Interviewer: The target is a DinB family protein from Desulfovibrio.

Its sequence: MDLKKGQDIIEGFDALLHATDPALAHVRVTSGAWTLTEIVGHLVDSAANNHQRFARLISGNLEQFPPYEAENFVMVQQYDGCDFAEMANFWRQYNWLLMHIMQIIPANALENIWQRPDGPKSLRTLIEGYFEHIQMHSDHYRERMQQIAEDRK

The starting minibinder: QLTDVERAILSAKSRHERFRIAKAARKAAKKGGSSRDDAVALADLIYRLLDSDDPETKAELIELLRRIRQ

Backbone model:
Amino acid sequence: MDLKKGQDIIEGFDALLHATDPALAHVRVTSGAWTLTEIVGHLVDSAANNHQRFARLISGNLEQFPPYEAENFVMVQQYDGCDFAEMANFWRQYNWLLMHIMQIIPANALENIWQRPDGPKSLRTLIEGYFEHIQMHSDHYRERMQQIAEDRK
Amino acid sequence: QLTDVERAILSAKSRHERFRIAKAARKAAKKGGSSRDDAVALADLIYRLLDSDDPETKAELIELLRRIRQ
């Protein structure tokens, strides 16, 4: 499987995190909006859930995997109370592990199916969606940075 | 009632497809001169829909898009 686009997405978000002023990482622009640290925390939750989906799908079809409530997870795990630099470093390192796992997937395992309630999804499609999700939240993160910058002027 | 875009948001087959439709709808609505608070709320609802298929969140998005369009 060609992982070049996914690698570029991970490196792009890592660069964005590295360029972030940590003093801005816990700003909440309005009630209910995620901080920059909470967006990273959500992407850690995504990495954790997909890590387990990838591992299971390498071995065969997956019939059940529990969904999770993204907003509730960010709240109950209190991600905004975490150190931003440590969260960013953990996300980066976790994704290097996921890159290794994805690189070693046998070609035939990429067609193994997760039988979701919303319809079947192959491991190949799950991996593509994993990277696309990172890109979409990278856009979210940039947009939040702009909102934070506007508020400080 | 529902515009074509609003129906597409409600009937999208995947969360990623719905996200792309909603993001395009936000871009069109933003040309109408949305407030800063509305822009933040719209962004958050769109990203919530990326991670949720909740009917109430979809309804909130549609209501906000209608308000911004006017």

Designer: All the structures and binding outcomes here are computed predictions, not experimental measurements.

Interviewer: The first variant is D44->Y, in the binder's third helix. D44 rests against the target's A33 and forms a salt bridge with its R144. What happens?

Designer: It ranks lower than the start, with no reliable pose. Tyrosine removes the charge that pairs with R144 and adds bulk, and either could be the trouble.

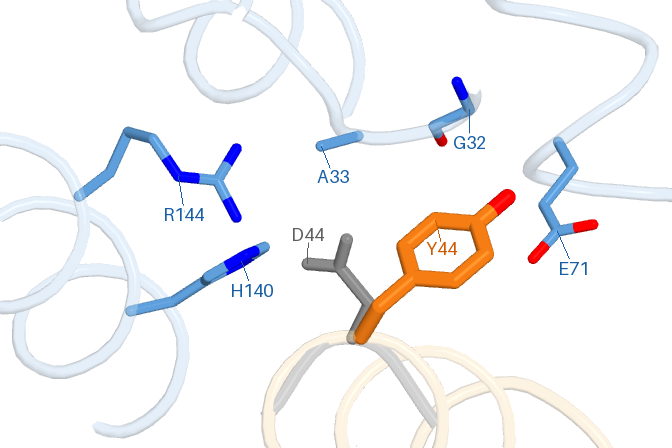
D44->Y laid onto the starting pose near the target's A33 and R144, with the old side chain gray, the new one orange and target residues blue. Here and below, any dashes link polar atoms that lie close in one sampled model; the text goes by what most predictions agree on, which may be fewer bonds.

Interviewer: Back on the starting design, what about R36->G + Y47->Q + D51->Q?

Designer: All lie in the third helix. R36 pairs with the target's D151 and hydrogen-bonds to its Q147 backbone. Y47 lies against the target's M136, H137 and H140, and D51 hydrogen-bonds to its H42, H133 and H137. The calculation disfavors this variant and cannot place it confidently. It probably gives up too many anchors, though their roles can't be separated.

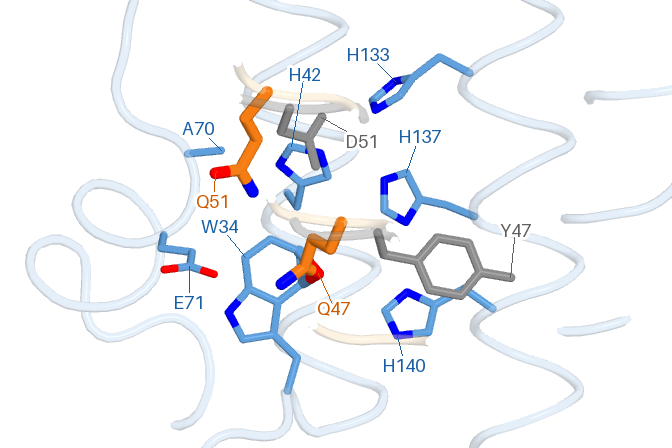
D51->Q and Y47->Q near the target's H42, H133, H137 and H140.

Interviewer: Next is H16->A + V40->I + R48->K. What do those residues touch?

Designer: H16, in the second helix, meets the target's E132 and M136. In the third, V40 contacts the target's V29, T30 and Q147, and R48 pairs with its E71. The variant is predicted to bind better and becomes the running best. A16 only grazes E132, while I40 keeps valine's partners. K48 holds the salt bridge and adds the target's W34 and G32 backbone, and the binder's D44 gains a hydrogen bond to the W34 backbone. Isoleucine may fill its site better, but no substitution gets sole credit.

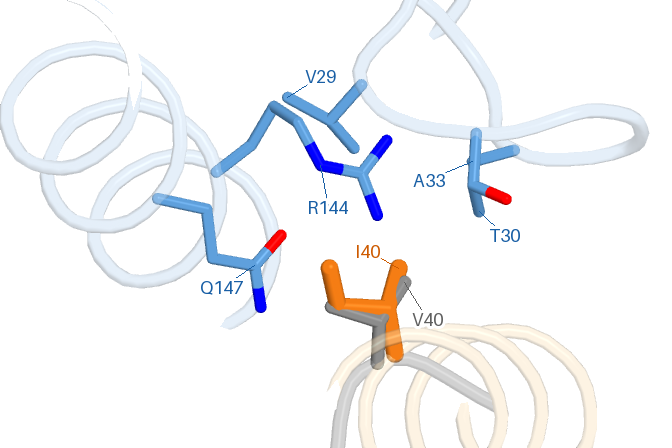
V40->I beside the target's V29, T30 and Q147.

Interviewer: And R36->G + D51->S on that design?

Designer: R36 still bridges to the target's D151, and D51 still bonds to the target's histidines. The result is a poorer predicted binder without a dependable pose. Glycine has no side chain to offer, and serine is probably too short and too neutral to replace aspartate.

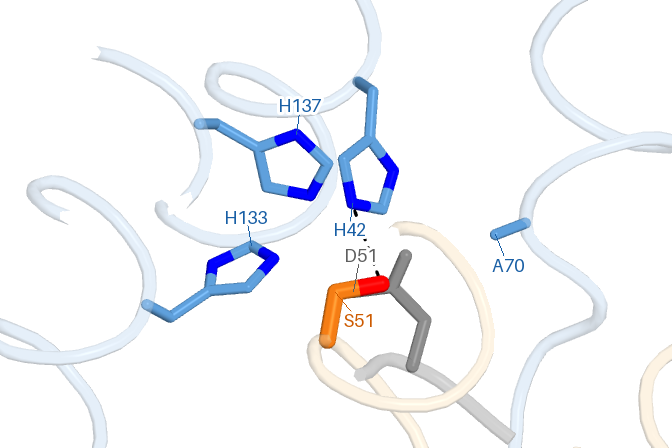
D51->S among the target's H42, A70, H133 and H137.

Interviewer: L50->A shortens a third-helix side chain that touches the target's M136. How does it fare?

Designer: It ranks higher and is carried forward. A50 still reaches M136, although the binder's D44 and K48 lose some contacts with the target's loop from G32 to W34. Leucine may be bulkier than this spot needs, but the contacts don't explain the gain.

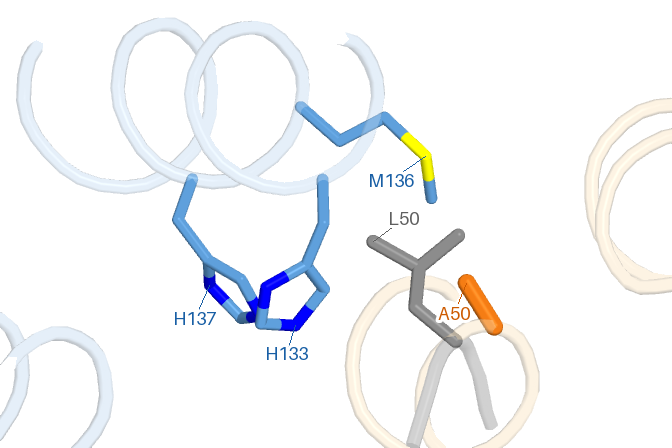
L50->A near the target's H133, M136 and H137.

Interviewer: What about Y47->N alone?

Designer: In the running best, Y47 lies against the target's M136 and H140 and hydrogen-bonds to its E143. By the model, the variant is far less likely to bind, and no convincing pose emerges. Small, polar asparagine presumably can neither cover the ring's surface nor match its reach.

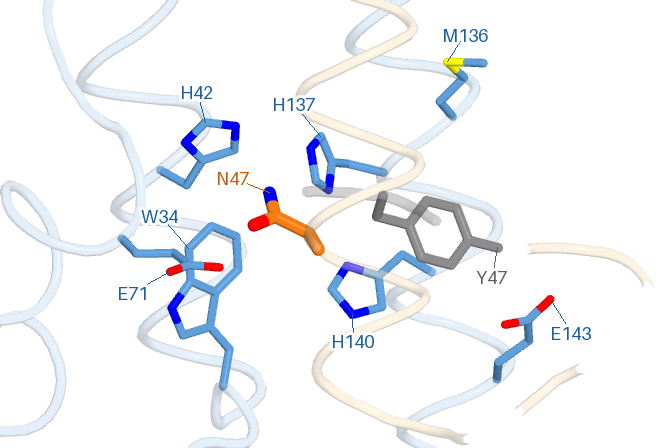
Y47->N near the target's M136, H137, H140 and E143.

Interviewer: Then comes R26->Y + K48->M + D51->H.

Designer: R26, in the second helix, pairs with the target's E143, K48 with its E71, and D51 with its histidine cluster. This variant ranks far lower and has no trustworthy placement. Each substitution removes a charge from a polar contact, and histidine may also crowd the cluster. Which matters most is unclear.

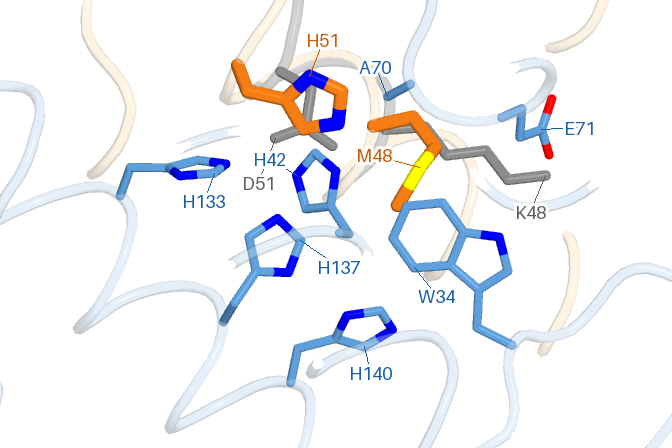
D51->H and K48->M near the target's H42, E71, H133 and H137.

Interviewer: How does R36->P + Y47->F do?

Designer: R36 holds the target's D151 and Q147 backbone, while Y47 contacts its M136, H140 and E143. The calculation strongly disfavors the pair, again leaving the pose uncertain. Proline can't form the salt bridge, and phenylalanine lacks the hydroxyl for hydrogen bonding. We can't tell whether phenylalanine alone would be tolerated.

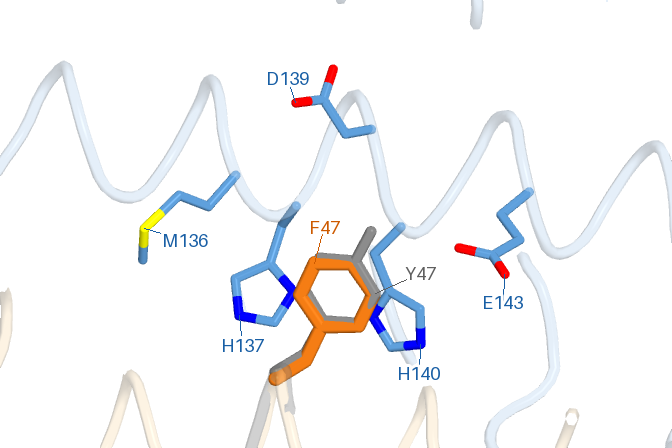
Y47->F beside the target's M136, H140 and E143.

Interviewer: Now R26->L + K48->R + K58->V. Where do things stand there?

Designer: R26 and K48 form salt bridges with the target's E143 and E71, respectively. K58, in the fourth helix, has no lasting target contact. This is a better predicted binder and the new running best. R48 keeps E71, V58 stays off the interface, and L26 merely brushes E143. The binder's K30 now pairs with E143, and its K23 with the target's D139, which may more than make up for R26. Meanwhile, R36 switches its backbone hydrogen bond to the target's V29, and the binder's R15 and I40 lose contacts with the target's G129 and T30.

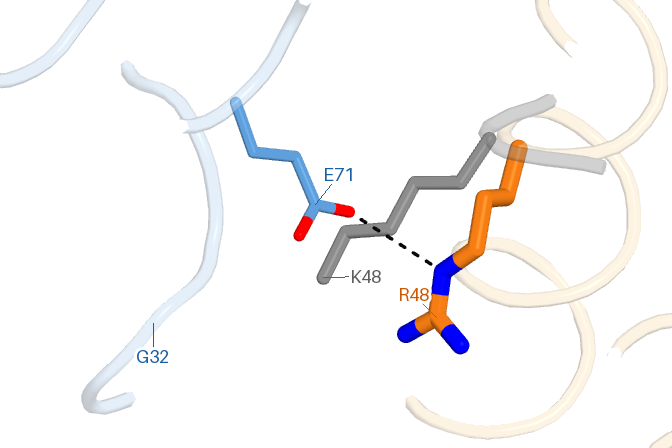
K48->R near the target's G32 and E71.

Interviewer: What does F19->L + K23->F + R36->Y do to that design?

Designer: In the second helix, F19 sits against the target's M136 and K23 pairs with its D139. R36 links to the target's V29 and D151. Predicted binding is much worse, with no credible pose. Replacing positive side chains with aromatic rings beside acidic partners is a plausible cause, and leucine's part is unknown.

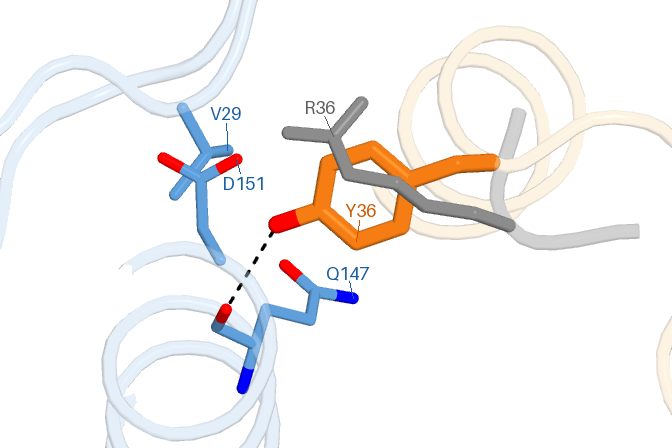
R36->Y near the target's V29, Q147 and D151.

Interviewer: And K23->Q + K30->L + D44->E?

Designer: The original residues form salt bridges with the target's D139, E143 and R144, in that order. The variant ranks far below the running best. E44 keeps R144 and adds the target's A33 and H140, but Q23 only skims E143 and L30 loses steady contact. The lost lysine bridges seem the likeliest reason, although the longer glutamate could also disturb the fit.

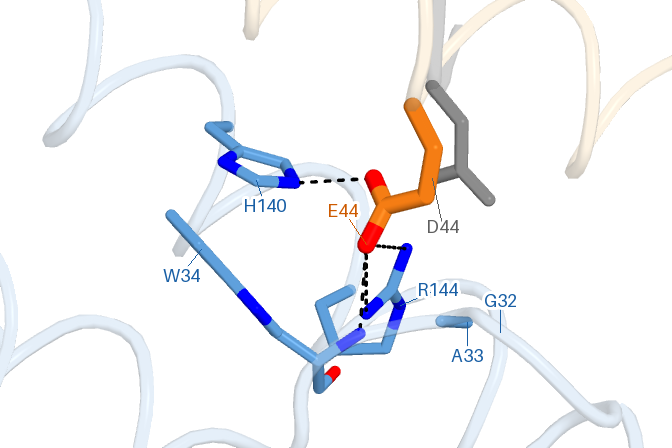
D44->E near the target's A33, H140 and R144.

Interviewer: In F19->Y + I40->H, the old residues touch the target's M136 and its V29 and Q147, respectively. What is the verdict?

Designer: It is less likely to bind, by the model. Y19 adds hydrogen bonds to the target's D139 and M136 backbone, and H40 keeps isoleucine's partners, but the binder's Y47 loses M136. Perhaps these sites prefer nonpolar side chains. Extra hydrogen bonds need not help, since polar groups must shed water to make them.

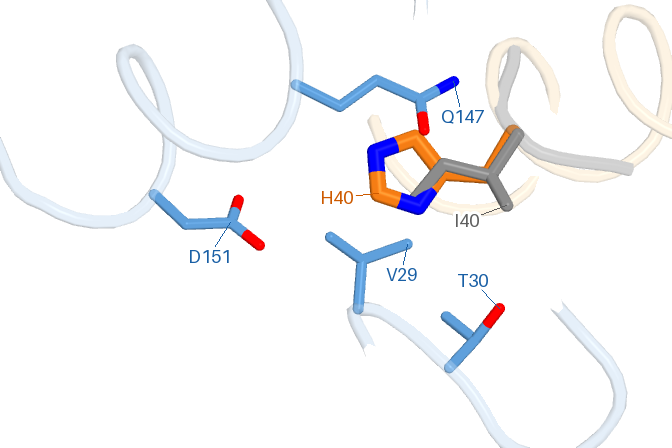
I40->H beside the target's V29, T30 and Q147.

Interviewer: Next, K30->R + A39->Q + I40->T.

Designer: K30 pairs with the target's E143. A39, in the third helix, lightly touches the target's Q147, and I40 contacts its V29 and Q147. The combination is heavily disfavored by the calculation. R30 and Q39 behave much like their predecessors, but T40 shifts to the target's T30. The binder's R36 also loses its bond to V29, and its Y47 loses the target's M136. I suspect the smaller, polar threonine, though it isn't isolated.

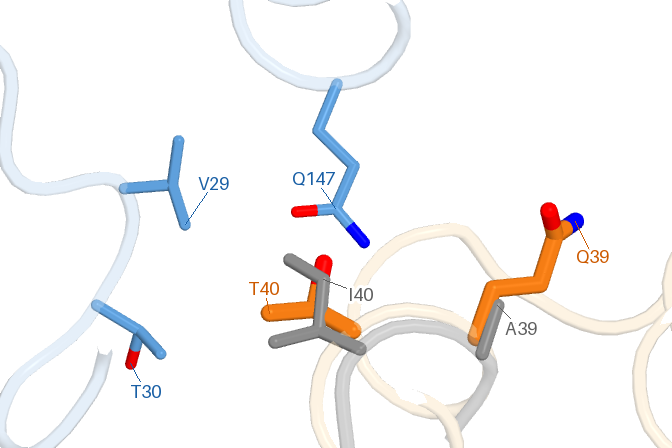
I40->T and A39->Q near the target's V29, T30 and Q147.

Interviewer: F19->M changes only the residue lying against the target's M136. What follows?

Designer: The variant ranks higher and takes over as the running best. M19 keeps that contact, and the binder's A43 now meets the target's E143. A flexible nonpolar chain may let the helices settle closer than a rigid ring does.

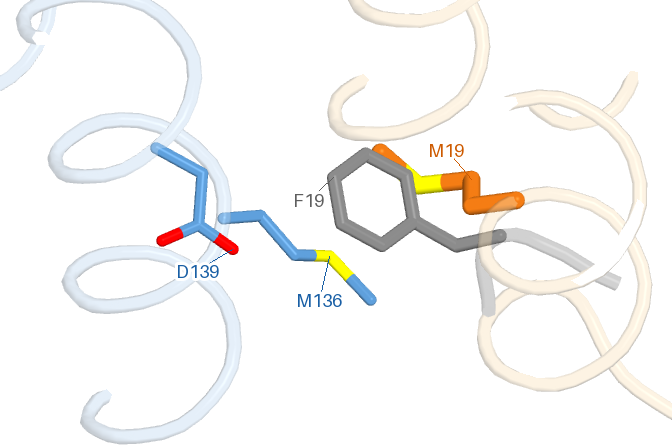
F19->M beside the target's M136 and D139.

Interviewer: What about R20->E + S34->A?

Designer: R20 is in the second helix and S34 in the following loop, and neither touches the target consistently. The pair is predicted to bind better, so both are kept. A34 still makes no steady contact, and E20 comes near the target's D139, a like charge that should repel it. The contacts don't account for this improvement.

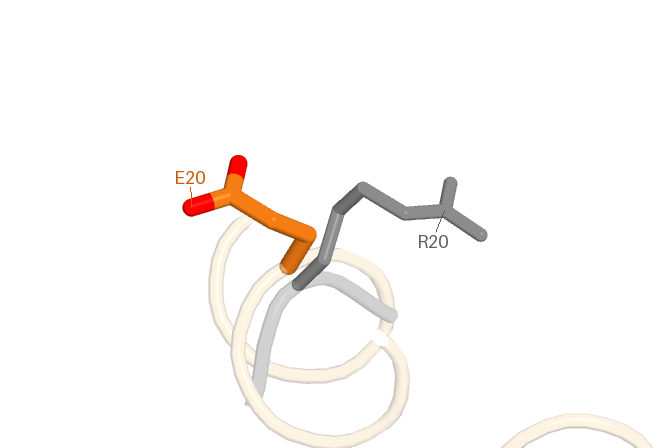
R20->E, with no target residue close enough to be drawn.

Interviewer: And R15->K + M19->I + D51->F?

Designer: R15, in the second helix, pairs with the target's E132 and joins M19 against its M136. D51 bonds to the target's H42, H133 and H137. This is a much poorer predicted binder. The pose shifts, K15 and I19 lose steady contact, and the binder's K23 and K30 lose their salt bridges. F51 lies against the target's H42, Y68 and A70 without aspartate's hydrogen bonds, so its bulk may be displacing the binder.

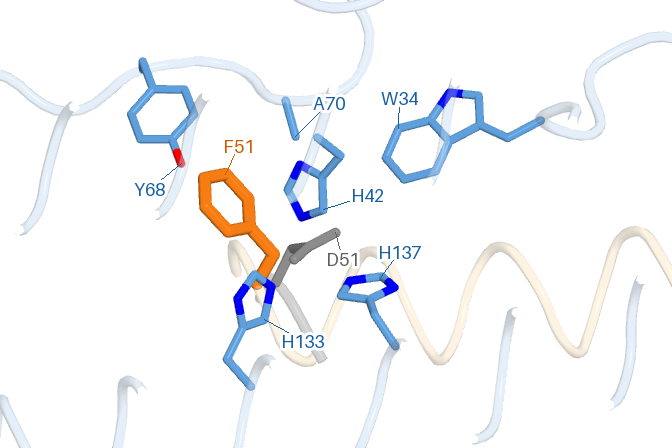
D51->F near the target's H42, Y68, A70, H133 and H137.

Interviewer: Which design is best overall?

Designer: The one carrying H16->A + F19->M + R20->E + R26->L + S34->A + V40->I + L50->A + K58->V, with position 48 back at arginine. It ranks far above the start, and its predicted interface is confident.

Its sequence: QLTDVERAILSAKSRAERMEIAKAALKAAKKGGASRDDAIALADLIYRLADSDDPETVAELIELLRRIRQ

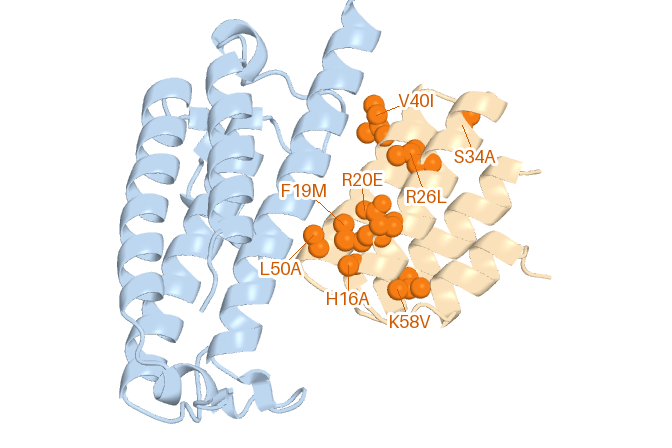
The final complex, with the target pale blue, the binder pale orange and side chains that differ from the start as orange spheres.

Interviewer: So what does this target want from a binder?

Designer: The predictions favor a large ring at binder position 47, with tyrosine covering the target's M136 and H140, and aspartate at 51, hydrogen-bonded to its H42, H133 and H137. Nearby, they favor flexible methionine at 19 and small alanine at 50 against the target's M136. Position 40 suits a branched nonpolar residue beside the target's V29 and Q147.

Complementary charges surround these contacts. The binder's R15, K23, K30 and R36 meet the target's E132, D139, E143 and D151, respectively. Arginine or lysine at 48 meets the target's E71, and D44 meets its R144.

The predictions argue against asparagine at 47 and tyrosine at 44. They also disfavor replacing R36 or D51, removing both K23 and K30, or making position 40 polar, though that evidence comes only from combined substitutions.